# Designing an antibody Fv against BlaI

The target was the bacterial transcriptional regulator BlaI.

Target sequence: MTPVPRIRLGKLEMAVLEHLWSVRFADAKAVHSIIGTQRGITLNTIQSTLERLHDKGLLSRGKISHAYIYVPKLQREQLMGRIIEDVMTAFSDGKSQPMLSAFVDFAARVDERNLERLERLIAARREAQEPKP

Starting Fv, numbered sequentially along each chain: VH: QVKLVQSGAEVKKPGASVKVSCKASGYTITGFITAWVRQAPGQGLEWIGEINLSLGITNYAQKFQGRATMTADTSTSTVYMELSSLRSEDTAVYYCARFVDFVVGMDVWGQGTTVTVSS VL: DIQMTQSPSSLSASVGDRVTITCQASQDVHKFLNWYQQKPGKAPKLLIYYASTLQSGVPSRFSGSGSGTDYTFTISSLQPEDIATYYCQQAIYLPITFGGGTKVEIK

In silico complex, binder last:
């Protein structure tokens, strides 16, 4: 079975997530005062955005006093990893070469130094796996 | 019944490392955040960082990034904080504290561990 | 980083007096503001969280209020056992930050 619930994030949803990764948690009023007023967005829209992110499994929700408090379930890197896994599962059943080639080409176009960064990451990964005598 | 017990006082030379332990009893550490706060003699409270075992993340104040490392051993209900490249200004009492996942403050504190860094 | 400015830095009052401590954040902390008591040689103790909620087992003479950037901690009738240093702390932004403390003494 290919479990690919596509994670689709609108611009506001992404902005809310970016904010939540910079704080420990927030209620709807806090998110509204920081993000919503700058964008001319109502408290009700922020509330529904938080609920959609929660329904998508991206936020945990708790309660303090009479307000819901939200915290991200995944850090940015974990979400990126989940998105990458979903794409690879959907398009590749054992063949990852085209995906890796496309990623390397993209990384190099953004910043040529990314090739060196990738080499360092690969080397570090190999050292962590290498058995020591 | 909830309790945090820290390891004993340490005397270190500049450049050394120290590893402070914080043993929890009366609760499961994987359901909470464990924070580390220090207090230099006559000074206020300073947050070093925290480890969130339920999310598998650590956060450090920028001045401690690269020097502080927080780990845990869930089988012994113990959290550790290691501070490397010690300086005399690292002389302080180091506290661990339980931080609830949602909004509540540091509701349970360890007794503190005095770390003295001197030549 | 969020600066937490606590006032006054110290005070003396008589038993039975009303004591007020203020805490100002450099930006809105949305009531994610806690108050701690620290007696000499002891670890801090949580008194108030979420600006105004009293922690279990804390005497009712302690209270907190405020919103936005401005928060107030009050002891309605100072007792001898309230000699301590009091700290505010914001809990929403990383890094977590504390006020500079207010030392409360008895005249």
């Amino acid at each position: 079975m290919t479990p690919v619930p596509r994670i689709r994030l609108g611009k506001l949803e992404m902005a809310v997530l970016e904010h939540l990764w910079s704080v420990r948690f927030a209620d709807a009023k806090a998110v509204h005062s920081i993000i919503g007023t700058q964008r001319g967005i109502t408290l009700n829209t922020i509330q529904s955005t938080l609920e959609r992110l929660h329904d998508k499994g991206l936020l945990s929700r708790g309660k303090i006093s009479h307000a819901y408090i939200y915290v991200p379930k995944l850090q940015r890197e974990q979400l990126m990893g989940r998105i990458i896994e979903d794409v690879m599962t959907a398009f590749s059943d054992g063949k990852s070469q085209p995906m890796l080639s496309a990623f390397v080409d993209f990384a190099a176009r953004v910043d040529e130094r990314n090739l060196e960064r990738l080499e360092r990451l690969i080397a570090a990964r190999r050292e962590a796996q290498e058995p020591k005598p | 019944q909830v309790k945090l017990v820290q390891s004993g006082a340490e005397v270190k030379k500049p450049g050394a490392s120290v590893k402070v332990s914080c043993k929890a009893s009366g609760y499961t550490i994987t359901g909470f955040i464990t924070a580390w706060v220090r207090q230099a003699p006559g000074q206020g409270l300073e947050w070093i960082g925290e480890i969130n075992l339920s999310l598998g993340i650590t956060n450090y104040a920028q001045k401690f990034q690269g020097r502080a490392t927080m780990t845990a051993d869930t089988s012994t209900s113990t959290v550790y904080m290691e501070l490397s490249s010690l300086r005399s200004e690292d002389t302080a009492v180091y506290y661990c504290a339980r931080f609830v996942d949602f909004v509540v403050g540091m509701d349970v504190w360890g007794q503190g561990t005095t770390v003295t860094v001197s030549s | 980083d969020i600066q937490m400015t606590q006032s006054p830095s110290s005070l003396s009052a008589s038993v039975g007096d009303r004591v007020t401590i203020t805490c100002q954040a450099s930006q809105d902390v949305h009531k994610f503001l806690n108050w701690y008591q620290q007696k000499p040689g002891k670890a801090p103790k949580l008194l108030i969280y979420y600006a105004s909620t009293l922690q279990s087992g804390v005497p009712s003479r302690f209270s907190g209020s405020g919103s936005g950037t401005d928060y107030t901690f009050t002891i309605s009738s100072l007792q001898p056992e309230d000699i301590a240093t009091y700290y505010c702390q914001q809990a929403i932004y990383l890094p977590i930050t504390f006020g500079g403390g207010t030392k409360v003494e008895i005249k």

All structures and verdicts here come from computed predictions, and no affinity was measured.

## The CDR3 loops and the light-chain aromatics

The first mutant combined VH F99L and VL I92T. VH Phe99 had packed on target Arg24, while VL Ile92 lay against target Val23 and formed a backbone hydrogen bond with Arg24. The pair was predicted to be deleterious, so the starting design remained the incumbent. No reliable pose emerged, and neither change could be blamed individually.

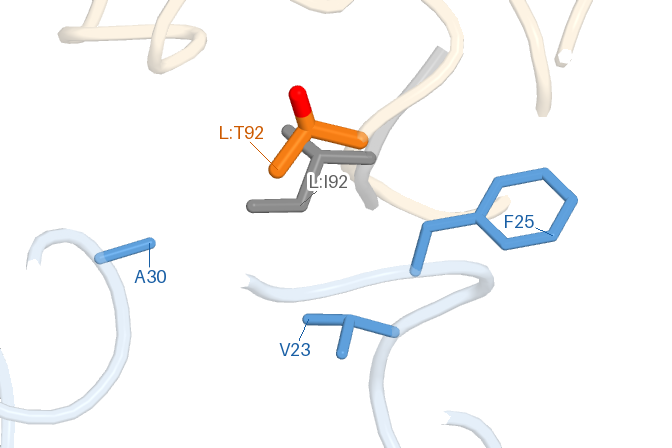
VL I92T near target Val23, Phe25 and Ala30, with old side chains gray, new ones orange and target residues blue in all close-ups. In every panel, a dashed line is a polar contact in that particular model; some don't hold up in repeat predictions, and the text doesn't count them.

VH D101N altered an aspartate with no steady target contact. It was predicted to be neutral and was not kept. The pose shifted: Asn101 grazed target Ile64, and VH gained contacts with target Phe25, Lys63 and Ile64 while losing others with Arg61, Lys73 and Gln75. These may have cancelled out.

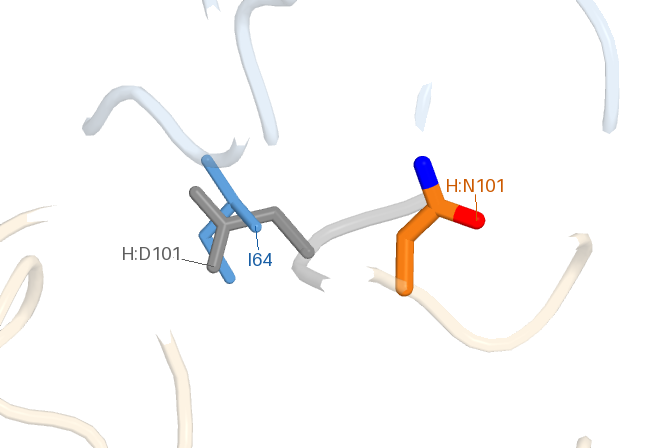
VH D101N near target Ile64, with the old binder laid onto the new pose.

Next came VL F32D, Y50N and I92N. Phe32 had packed on target Phe25 and Ile69, Tyr50 had hydrogen-bonded to target Asp27 and touched Ile64, and Ile92 had met Val23 and Arg24. This mutant was expected to hurt binding and could not be placed with confidence. Replacing two rings with small polar groups plausibly left hydrophobic target surface uncovered.

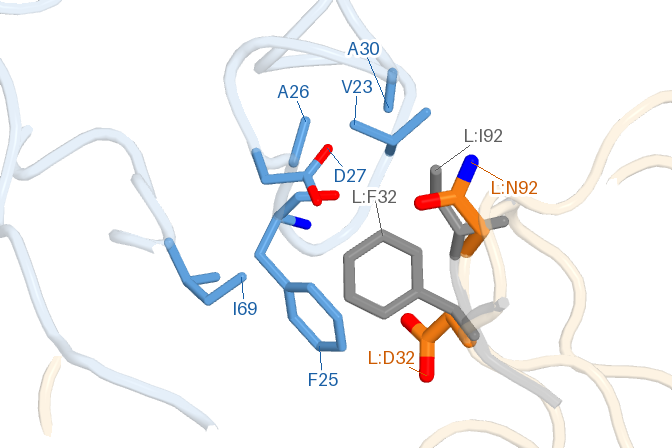
VL F32D and I92N laid onto the earlier pose, near target Val23, Phe25, Asp27 and Ile69.

VL Y50F, Y93G and L94Q removed the tyrosine hydroxyl near target Asp27, a ring resting on Val23 and a leucine against Arg24. The prediction was deleterious, with no dependable pose. Lost hydrogen bonding, lost packing or a looser CDR-L3 could each have contributed.

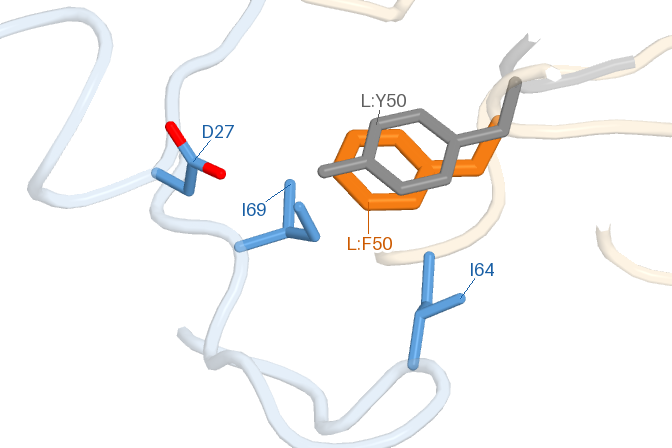
VL Y50F near target Asp27, Ile64 and Ile69.

VH D101S and VL Y93T changed the uncommitted aspartate and the tyrosine on target Val23. Together they were expected to hurt, and the binding mode was uncertain. Shrinking VL Tyr93 may have been costly, although it was never tested alone.

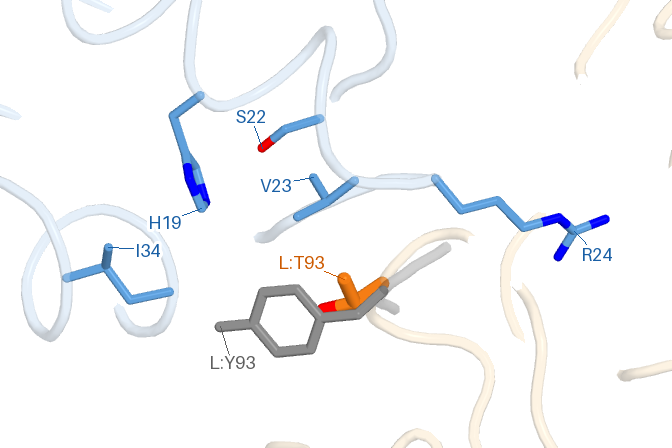
VL Y93T near target His19, Ser22, Val23, Arg24 and Ile34.

VH F102R was paired with VL I92H. Phe102 had covered target residues 60–62, Ile69 and Val71, and Ile92 had contacted Val23 and Arg24. This mutant was predicted to be strongly beneficial and became the incumbent.

VH Arg102 only brushed target Ile64. VL His92 preserved the old contacts, added packing on target Ala26 and hydrogen-bonded to the backbone of Phe25, on which VH Phe99 and Val104 now also packed. Histidine can both pack and hydrogen-bond, which plausibly suits an exposed loop, but the two changes were not separated.

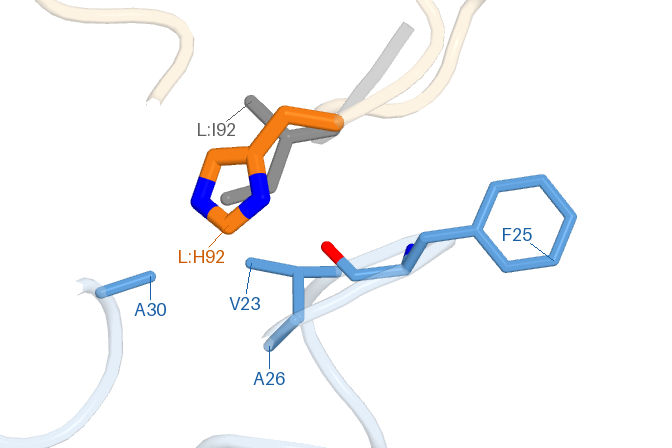
VL I92H near target Val23, Phe25, Ala26 and Ala30.

## CDR-L3, CDR-H2 and the surroundings of Arg24

VL L94N replaced a leucine that packed on target Arg24. Predicted to be beneficial, it was carried forward. Asn94 retained the packing and added a hydrogen bond to Arg24, and VL Ile96 regained contact with that residue. A short amide probably suited this polar neighbourhood better than a hydrocarbon.

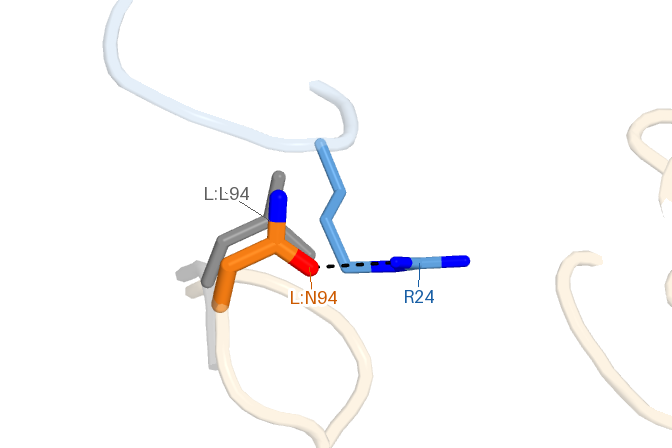
VL L94N beside target Arg24.

VH D101N was then combined with VL N94P. In the incumbent, Asp101 packed on target Phe25 and Asn94 bonded to Arg24. The pair was expected to hurt greatly. With no trustworthy pose, the lost hydrogen bond was only a possible explanation.

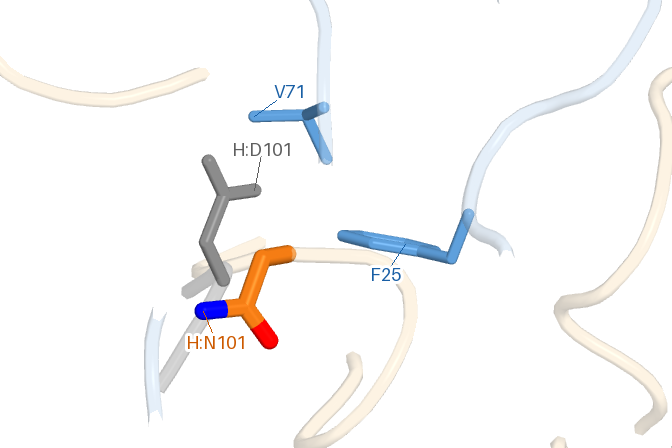
VH D101N laid onto the earlier pose, near target Phe25 and Val71.

Another mutant joined VH D101N and VL N94P with VH L55H, at a leucine touching target Lys73. It was predicted to be strongly deleterious and again lacked a settled pose. The histidine evidently offered no rescue.

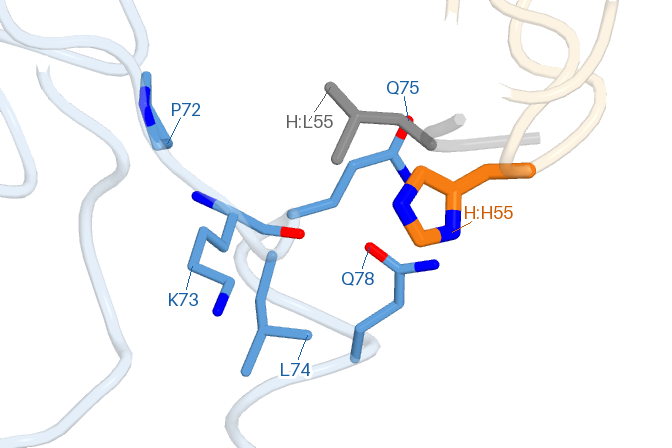
VH L55H laid onto the earlier pose, near target residues 72–75 and Gln78.

VH I57P came with VL F32L and N94K. Ile57 had packed on target Gln75, Phe32 on Phe25, Ala26 and Ile69, and Asn94 had bonded to Arg24. The set was expected to hurt badly and gave no credible complex. Lysine might repel the arginine, though the proline or the missing ring could also have been responsible.

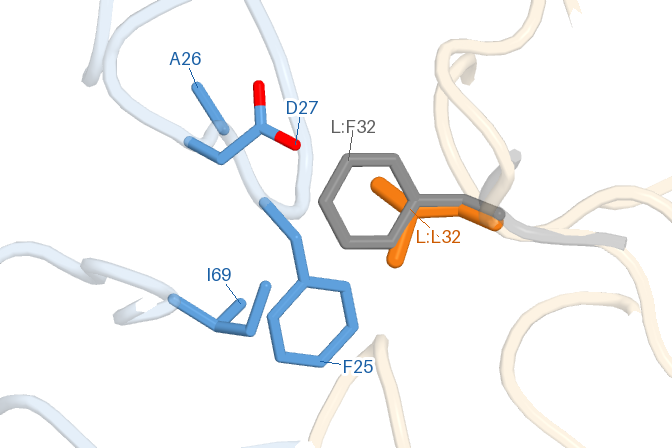
VL F32L laid onto the earlier pose, near target Phe25, Ala26, Asp27 and Ile69.

VL N94P alone tested the asparagine bonded to target Arg24. It was predicted to be strongly deleterious, leaving the pose unresolved, so this change could account for both earlier losses that included it. Leucine had been tolerated without a side-chain hydrogen bond, suggesting that proline's rigid backbone and missing NH did additional harm.

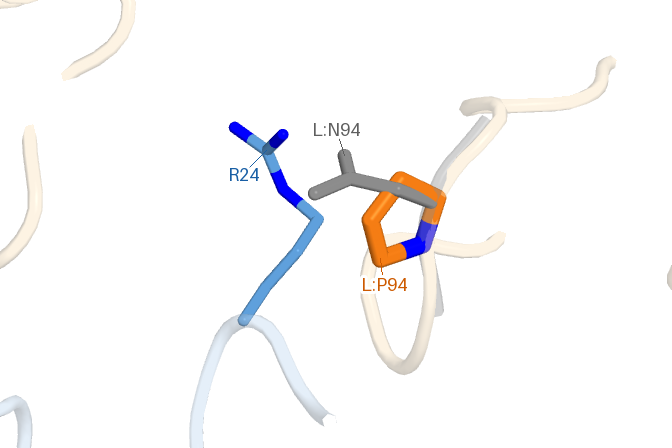
VL N94P laid onto the earlier pose, beside target Arg24.

VH L55A and VL I96T trimmed side chains that packed on target Lys73 and Arg24, respectively. The prediction was neutral, and the incumbent stayed. Ala55 only skimmed target Gln75 and Gln78, while Thr96 still packed on Arg24. Neither position seemed to require its full bulk.

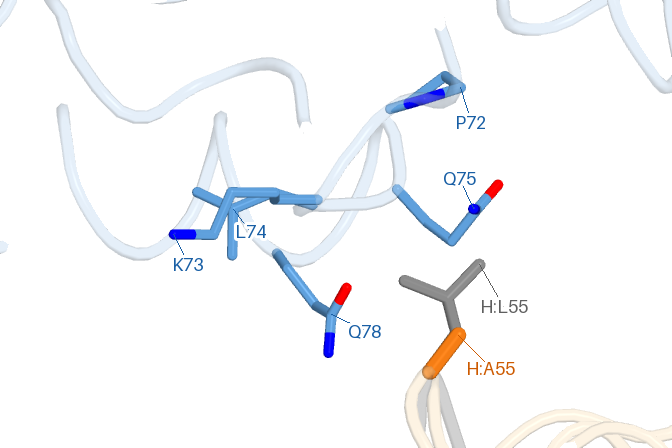
VH L55A near target residues 72–75 and Gln78.

## The heavy chain around Arg24 and Phe25

VH F99L and R102S were combined with VL P95T. Phe99 had packed on target Arg24 and Phe25, Arg102 had grazed Ile64, and Pro95 had no steady contact. The mutant was expected to help and became the incumbent.

VH Leu99 kept only the Phe25 contact, Ser102 remained marginal, and VL Thr95 still had no steady partner. New packing joined VH Leu55 to target Gln75, VL Phe32 to Asp27 and VL Thr53 to Ile64. Meanwhile VL Tyr93 left Val23, and VL Asn94 lost its earlier bond and packing with Arg24. These exchanges did not clearly explain the gain. F99L had also appeared in the first mutant, so its effect depended on context or was masked there.

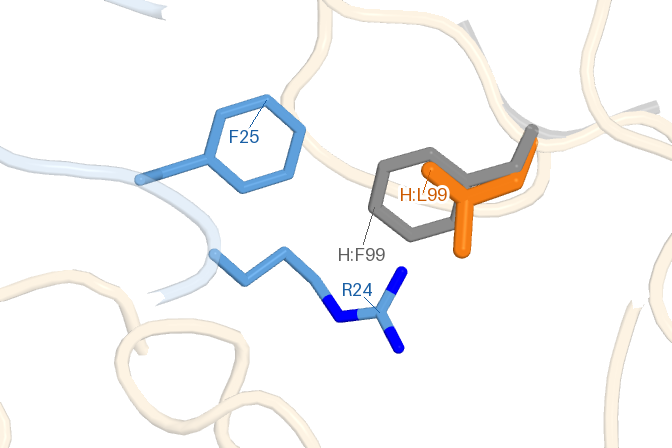
VH F99L beside target Arg24 and Phe25.

The following mutant carried VH E50R with VL T53I and I96M. Glu50 had formed a salt bridge with target Arg24, Thr53 had packed on Ile64, and Ile96 on Arg24. It was predicted to be strongly deleterious, with no convincing pose. Turning a salt bridge into two facing positive charges was the likeliest cause, although E50R was not isolated.

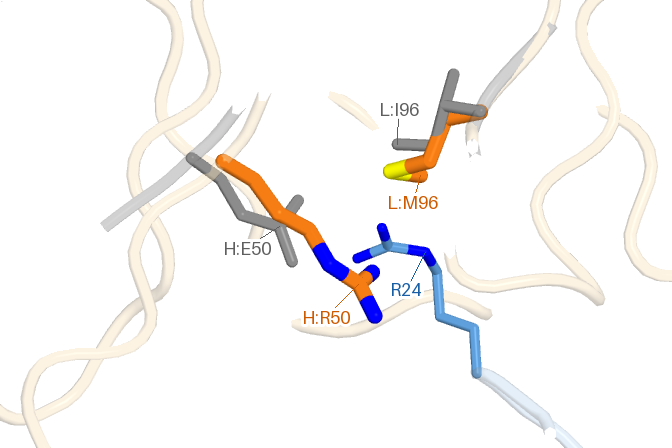
VH E50R and VL I96M laid onto the earlier pose, around target Arg24.

VH L55H and D101N returned without the proline. Leu55 now packed on target Gln75 and bonded through its backbone to Gln78, while Asp101 touched Phe25 and Val71. The pair was predicted to be neutral and was not adopted. His55 made only glancing contact with the two glutamines, and Asn101 still packed on Phe25. Position 55 again appeared tolerant, and the charge at 101 dispensable.

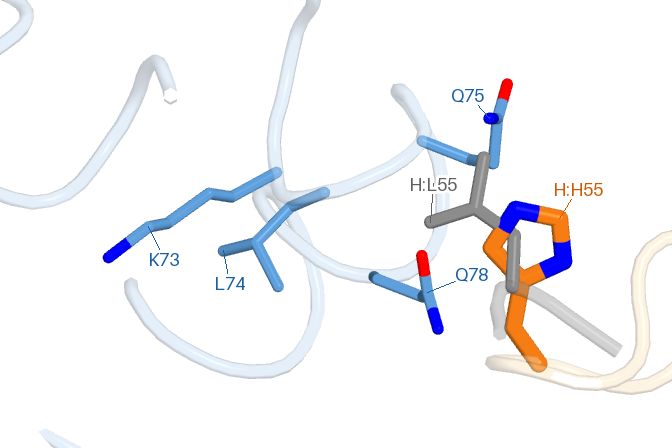
VH L55H near target Lys73, Leu74, Gln75 and Gln78.

VH V100S changed a valine that scarcely reached target Phe25. It was expected neither to help nor to hurt, and was not kept. Serine was equally peripheral, so there was probably little to gain or lose.

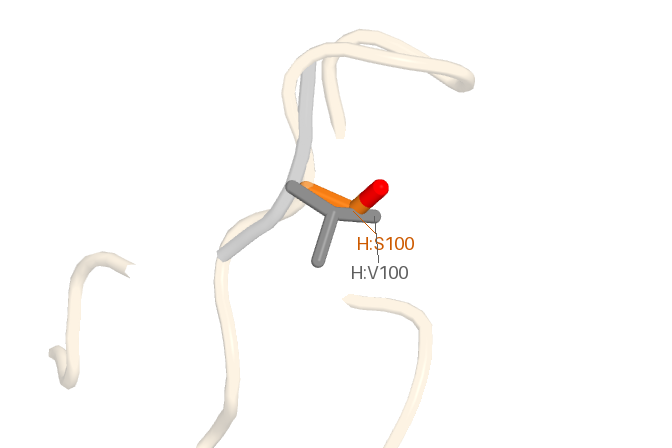
VH V100S, with no target residue close enough to be drawn.

## The final complex

The best design carried VH F99L and F102S with VL I92H, L94N and P95T. It was predicted to bind far better than the start, although its modelled interface was only moderately confident.

Final Fv: VH: QVKLVQSGAEVKKPGASVKVSCKASGYTITGFITAWVRQAPGQGLEWIGEINLSLGITNYAQKFQGRATMTADTSTSTVYMELSSLRSEDTAVYYCARLVDSVVGMDVWGQGTTVTVSS VL: DIQMTQSPSSLSASVGDRVTITCQASQDVHKFLNWYQQKPGKAPKLLIYYASTLQSGVPSRFSGSGSGTDYTFTISSLQPEDIATYYCQQAHYNTITFGGGTKVEIK

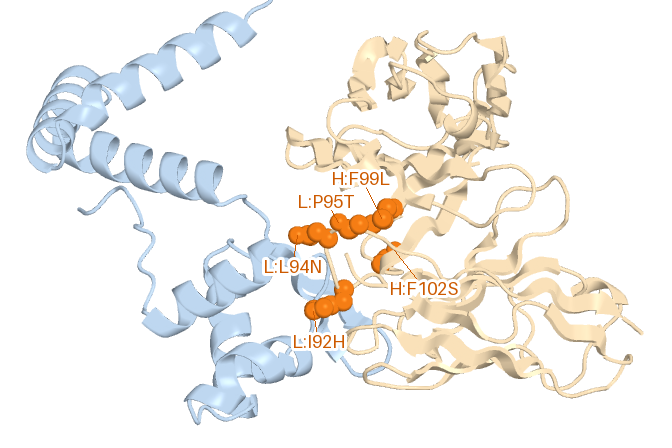
The final complex, with the target pale blue, the binder pale orange and side chains that differ from the start as orange spheres.

## What BlaI wants from a binder

The predictions favored a binder centred on the target loop from Val23 to Asp27. Around Arg24, they favored an acid at VH 50 and a short amide at VL 94, which in the final model bonded to the backbone of target Ser22 and Arg24. At VL 92, histidine supplied both packing and a hydrogen bond to the target backbone.

Target Phe25, Ile64 and Ile69 were covered by largely nonpolar side chains: VH Leu99 and Val104, VL Phe32, and VL Tyr49 and Tyr50, the last also bonding to Asp27. VH 55, 100 and 101 tolerated some substitution, and VH 102 did not need a ring.

The clearest thing to avoid was proline at VL 94. On the weaker evidence of combined changes, the predictions also disfavored positive charges facing Arg24 and substitutions of the aromatics at VL 32, 50 and 93.